# Nanobody variants against the accessory protein YqeC

The starting design was a nanobody (VHH) that lay against its target with CDR3 and one face of its framework. The target was the selenium-dependent hydroxylase accessory protein YqeC from Coriobacteriia, or possibly one domain of it. All structures and binding outcomes here were predicted computationally, and none was measured.

Target sequence: MNCLDSLLSSVGGRISSGGVRCVAVIGSGGKSTLLRALGEDAAARGGRVVLATTTHFLPFGGMPLVTSGDMRELTRALDDRGLACVGTPTADDLGRLAAPAMPLEELAGAADLLVVEADGSKRLPLKAHASHEPVVPACADLTACVVGASGFGGLVGERVHRAALLCERVGCGVYDTATPELVARGMADEMARGLIAPDVIVVNQAETPERAAAARRFAAALRGLGCKTPVLLGSVRDERLVRA

Starting nanobody: QVQLVETGGGLVQPGGSLRLSCTASGFTVSSYAMNWVRQAPGKGLEWLSGIGGSSGNTYYADSVKGRFTISRDNAKNTLYLQMNSLQPDDTAVYFCAKNDEDGEDPDFLADIDIWGQGTQVTVSS

Predicted starting complex, target first:
């Protein structure tokens, strides 16, 4: 079962899997890897897929890039490859794209699946959310929140994007260890504040026995805090996610 | 390398004053929004004050308005916090913190990327 199938089956009773046309991806720890995996998984079964952002992301190599705002160019790219990246060029030194000029609802209508990166993580494995994020599109049918297991065991100030918000909310220090239990408290607090509302949580980068064990501790801690959101864990780049 | 070093903490009686200093190396303080934050024992991190990079505009949390003053000396690449009328509930570790941008985002805590080690302030009779 690939990442797309694992994601859709995890929410099956709550969200009709046949009705998911737009997936928002929030959090940290390999969101772009998940966008690509979901896009490639859908394209491999004959779907037409658009990868986009509501904030900023880097373009994806090995697929068409549409920056013109021209729906005909997009349709040709989807007909040729099944998969395209859409965005607006910026003057950014990193070569990042901003949100596309086209409304995301129109992109969702032109494709079988739209996958949207809906916040930034500064490439850190863990994060807290500011009040202005995530920017989840109204058309999103499913929101996946990614947590990077590579962040567990490191210092909060080094592994957590927006670490000060975590420290403010849950009372940890920037030099404390980012344990699975601490990260779970942070996520549960954000859900209680209404900052995020994921339909599924993906603990990515769980590629060693130690990281897989930490991912299971994270899932158990969330359940102990009353969270009912399904948790998947594994390696997105290896197309392997299992229910925690 | 990029570093922030706080000095000036210590023990002071209620009603007293202290001036904290934060010397930066590896970057220019006037190029970024800079902050003072604190953490009391067993409490969450609290933002106290910020100063915009190029603008130099100053901002204060309600809990410290009128008692604390943020300033900087660009020639010395140093940030200051003058703290007056100190009370026991001001006891905390105080940190100097750099944002990753010049901007005056209302949520100063969201964009902190570099921290000092902190300096202890204890207000006790």

Residues are numbered sequentially along each chain, with no antibody numbering scheme.

The site centred on a target helix and its neighbouring loops. Nanobody Leu45 rested against target Ala164 and Cys167, Leu109 against Ala164 and Glu168, Trp115 against Ala164 and Val174, and Phe95 against Tyr175. In CDR3, Asp100 and Asp111 formed salt bridges with target Lys122 and Arg162, respectively. Nanobody Gln39 hydrogen-bonded to the backbone of target Cys172, while the backbones of Ala110 and Gly116 bonded to target Arg162 and Tyr175.

Each design was compared with the baseline, meaning the best design up to that point.

## 1. D102L

Leucine replaced Asp102, a CDR3 residue with no consistent target contact. Predicted binding was greatly reduced. The model could not place the variant reliably, and no direct contact explains the loss. The aspartate may have supported the loop's shape or suited a solvent-exposed position.

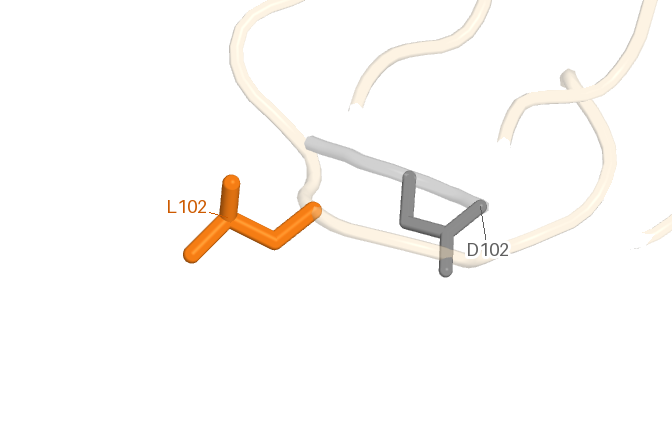
D102L laid onto the baseline pose, with the old side chain gray and the new one orange; target residues, blue elsewhere, are too distant to appear. These views use one predicted model apiece and draw its polar contacts as dashes; a bond that most other predictions lack is treated as absent in the text.

## 2. L109W

Leu109 in CDR3, which lay against target Ala164 and Glu168, became tryptophan. This design was far less likely to bind, by the model. No dependable binding arrangement emerged, perhaps because the indole ring was too bulky for the space beside the helix.

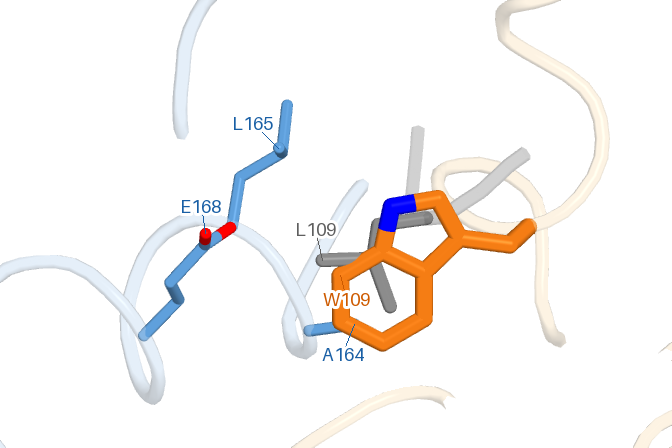
L109W with target Ala164, Leu165 and Glu168.

## 3. L109Q

Glutamine took the place of the same leucine, next to target Ala164 and Glu168. Predicted affinity was much lower, and the geometry of the complex was uncertain. Glutamine is close to leucine in size, which suggests that nonpolar character mattered here too.

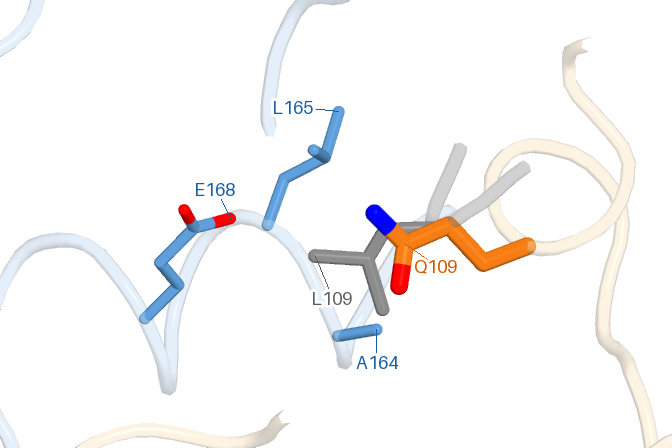
L109Q beside target Ala164, Leu165 and Glu168.

## 4. A110E

Ala110 in CDR3, whose backbone hydrogen-bonded to target Arg162, was changed to glutamate. Predicted binding fell sharply, and no new contacts could be trusted. An acid near an arginine can look attractive, but there may have been no room for the longer side chain.

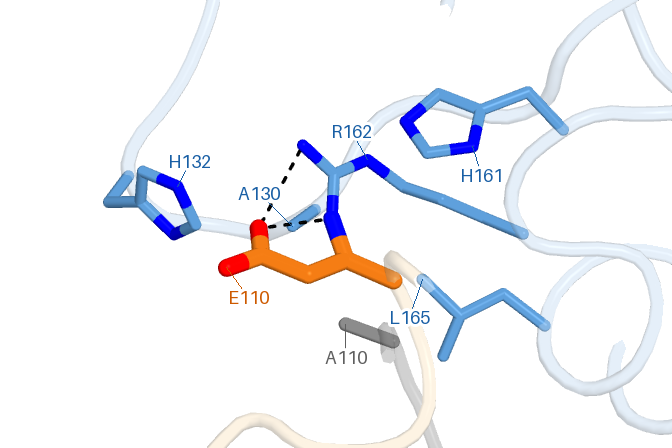
A110E with target Ala130, His132, His161, Arg162 and Leu165.

## 5. A110Q

This design put glutamine at Ala110, the backbone partner of target Arg162. The model rated it far less likely to bind and found no convincing placement. Since the neutral amide fared like the acid, size or polarity was a likelier cause than charge. The starting design remained the baseline.

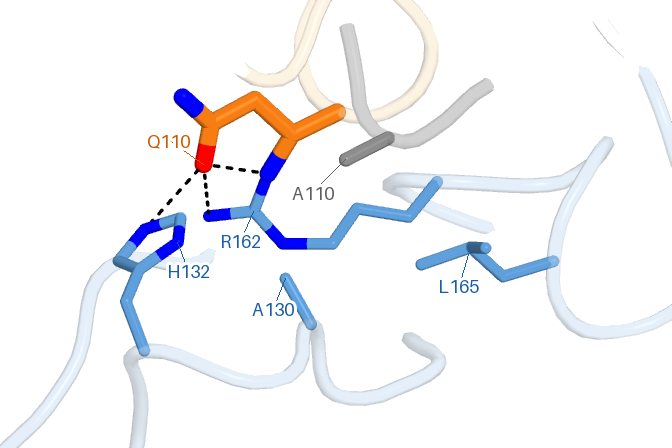
A110Q with target Ala130, His132, Arg162 and Leu165.

## 6. G52L

Leucine replaced Gly52, a CDR2 residue with no consistent target contact. Predicted binding was greatly improved, and G52L was carried forward in the new baseline.

Leu52 made no regular contact either. Elsewhere, nanobody Leu45 gained contact with target Glu168 and Leu109 with target Leu165, while the Ala110 backbone lost its hydrogen bond to target Arg162. The benefit was probably indirect: leucine may have stiffened CDR2 or supported CDR3 in a shape that fitted the helix better.

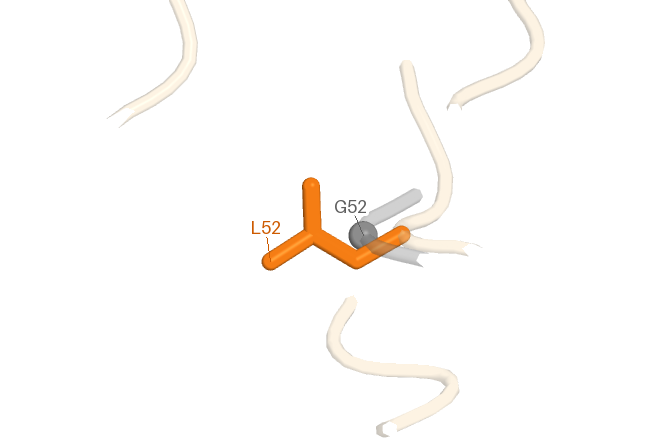
G52L, with no target residue near enough to be drawn.

## 7. L109N

Nanobody Leu109, now touching target Ala164, Leu165 and Glu168, became asparagine. Predicted affinity dropped far below that of the baseline. The model settled on no clear complex; a short, polar amide probably could not cover the nonpolar surface that leucine had.

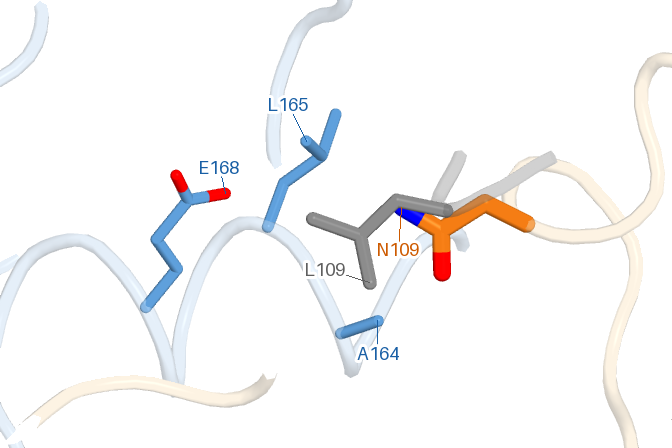
L109N with target Ala164, Leu165 and Glu168.

## 8. G103S

Serine replaced Gly103, a CDR3 residue without a lasting target contact. Predicted affinity was higher, and the baseline became G52L+G103S.

Ser103 formed no lasting contact of its own, but framework Phe95 now reached target Val174 as well as Tyr175. Serine allows fewer backbone conformations than glycine, so it may have steadied the loop.

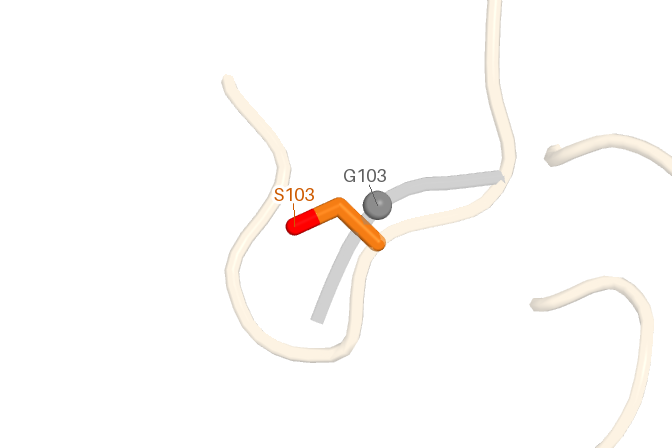
G103S, with no target residue close enough to show.

## 9. I112F

Ile112 in CDR3, which only grazed target Ala164, was changed to phenylalanine. Predicted binding was much reduced, and the nanobody's position became uncertain. The aromatic ring may have crowded the helix or disturbed the way CDR3 folded against the framework.

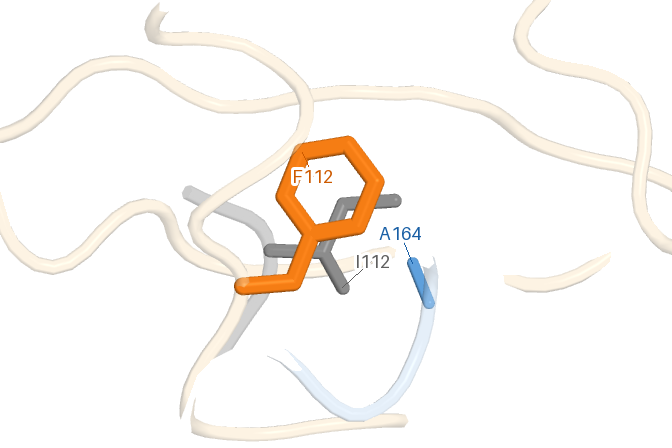
I112F beside target Ala164.

## 10. L109I

Nanobody Leu109, in contact with target Ala164, Leu165 and Glu168, was exchanged for its isomer isoleucine. By the model, binding became far less likely, with no reliable interface to inspect. Isoleucine keeps the size and hydrophobicity of leucine but branches nearer the backbone, so shape itself appeared to matter.

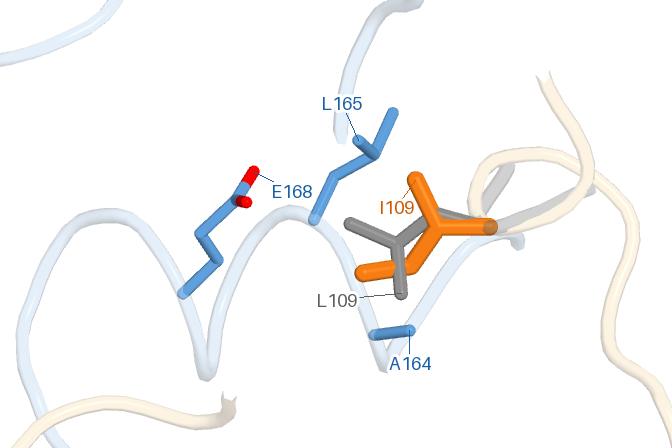
L109I with target Ala164, Leu165 and Glu168.

## 11. L109W

Tryptophan was placed at position 109 of the G52L+G103S baseline, where leucine met target Ala164, Leu165 and Glu168. Predicted affinity was much lower.

This time the model did position the nanobody. Trp109 touched the same target residues, but framework Phe95 lost its contact with target Val174. The larger ring may have shifted the nanobody, preserving local contacts at the expense of the wider fit.

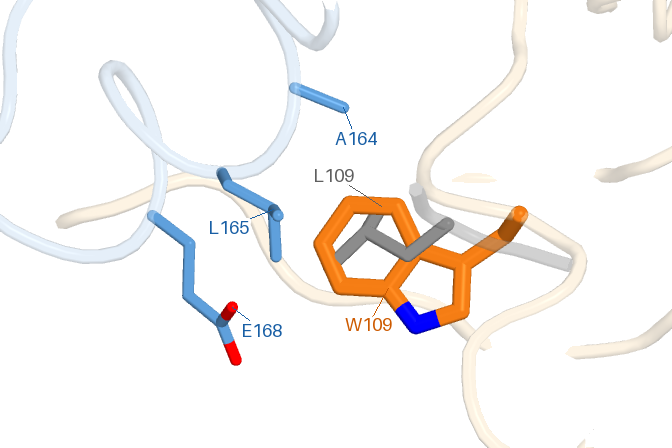
L109W beside target Ala164, Leu165 and Glu168.

## 12. D107S

Serine replaced Asp107, a CDR3 residue in marginal contact with target Ala130 and His132. Predicted binding was strongly reduced, and the complex was poorly defined. Such light contacts do not readily explain the loss; the carboxylate may have helped organise CDR3.

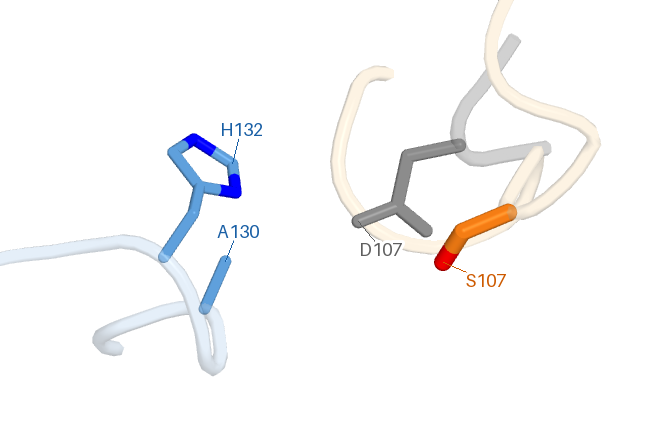
D107S with target Ala130 and His132.

## 13. L109K

Lysine was substituted for nanobody Leu109, which lay on target Ala164, Leu165 and Glu168. The design had a far lower predicted affinity and no trustworthy binding geometry. Any attraction to Glu168 was presumably outweighed by the cost of putting a charge into a nonpolar contact.

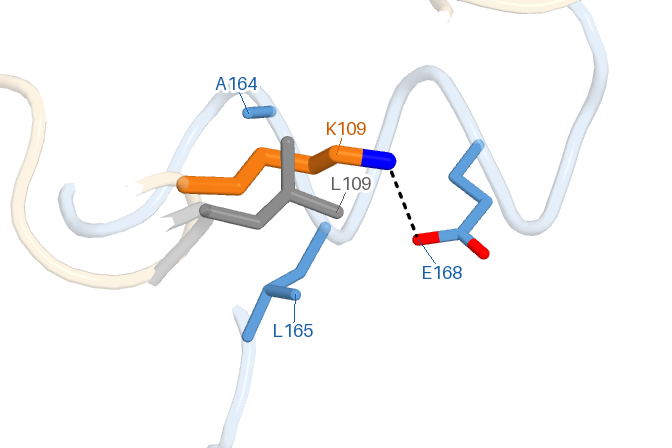
L109K with target Ala164, Leu165 and Glu168.

## 14. D111S

Asp111 in CDR3, the salt-bridge partner of target Arg162, became serine. The model judged binding much less likely and could not orient the nanobody with confidence. Serine is short and uncharged, so loss of the ion pair was the simplest explanation.

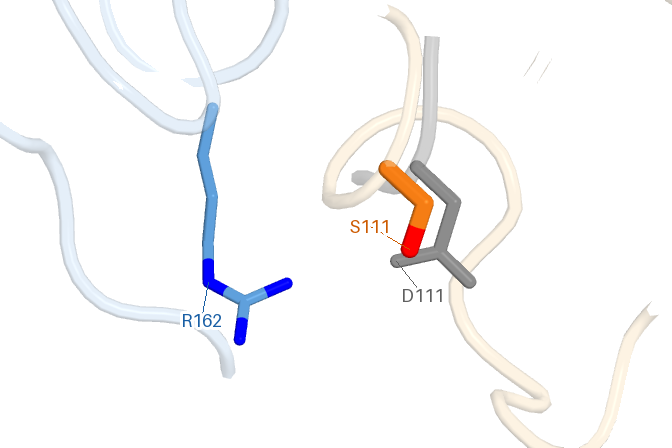
D111S beside target Arg162.

## 15. D107T

Threonine replaced nanobody Asp107, which brushed target Ala130 and His132. Predicted binding was greatly reduced, no credible complex emerged, and the baseline stood. Neither serine nor threonine could stand in for aspartate, suggesting a need for its charge or hydrogen-bonding geometry.

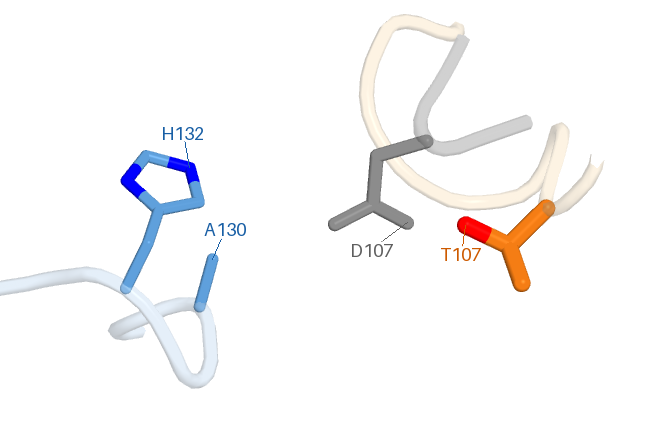
D107T laid onto the baseline pose, with target Ala130 and His132.

## The resulting design

The highest-ranked design was G52L+G103S, with predicted binding greatly improved over the start.

Final sequence: QVQLVETGGGLVQPGGSLRLSCTASGFTVSSYAMNWVRQAPGKGLEWLSGILGSSGNTYYADSVKGRFTISRDNAKNTLYLQMNSLQPDDTAVYFCAKNDEDSEDPDFLADIDIWGQGTQVTVSS

Its interface was modelled with confidence and retained both salt bridges and the original framework contacts. In this structure, nanobody Ala110 rested against target Leu165, and Leu45 shared a backbone-to-backbone hydrogen bond with target Cys167.

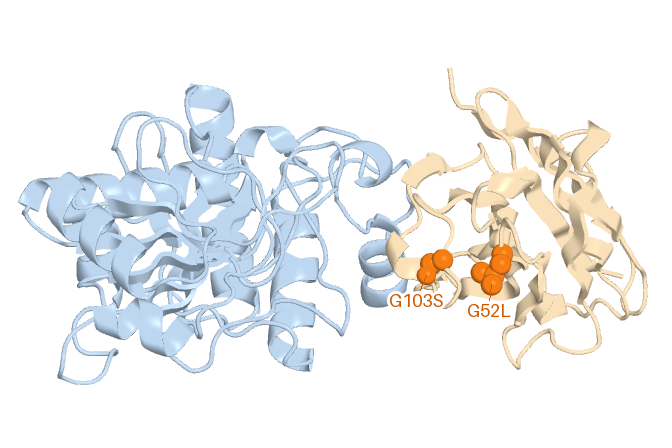
The final complex, with the target pale blue, the nanobody pale orange and the side chains from G52L+G103S as orange spheres.

## What this target wants from a binder

The predictions favored nonpolar coverage of the target helix at Ala164, Leu165, Cys167 and Glu168, and of the loop at Val174 and Tyr175. Nanobody Leu45, Phe95, Leu109 and Trp115 supplied it, with hydrogen bonds from Gln39 and Gly116 alongside, although the framework positions were never varied. At position 109, leucine far outranked aromatic, polar, charged and beta-branched replacements.

Around this patch, the model favored aspartate at nanobody position 111 to pair with target Arg162, aspartate at 107, a small alanine at 110 and isoleucine over phenylalanine at 112. Asp100 paired with target Lys122, but its importance was untested.

The predictions argued against adding bulk at the CDR3 contact surface or removing the tested aspartates, even Asp102, which lay away from the target. They favored leucine at 52 and serine at 103 over glycine, both outside the interface and plausibly acting through loop shape.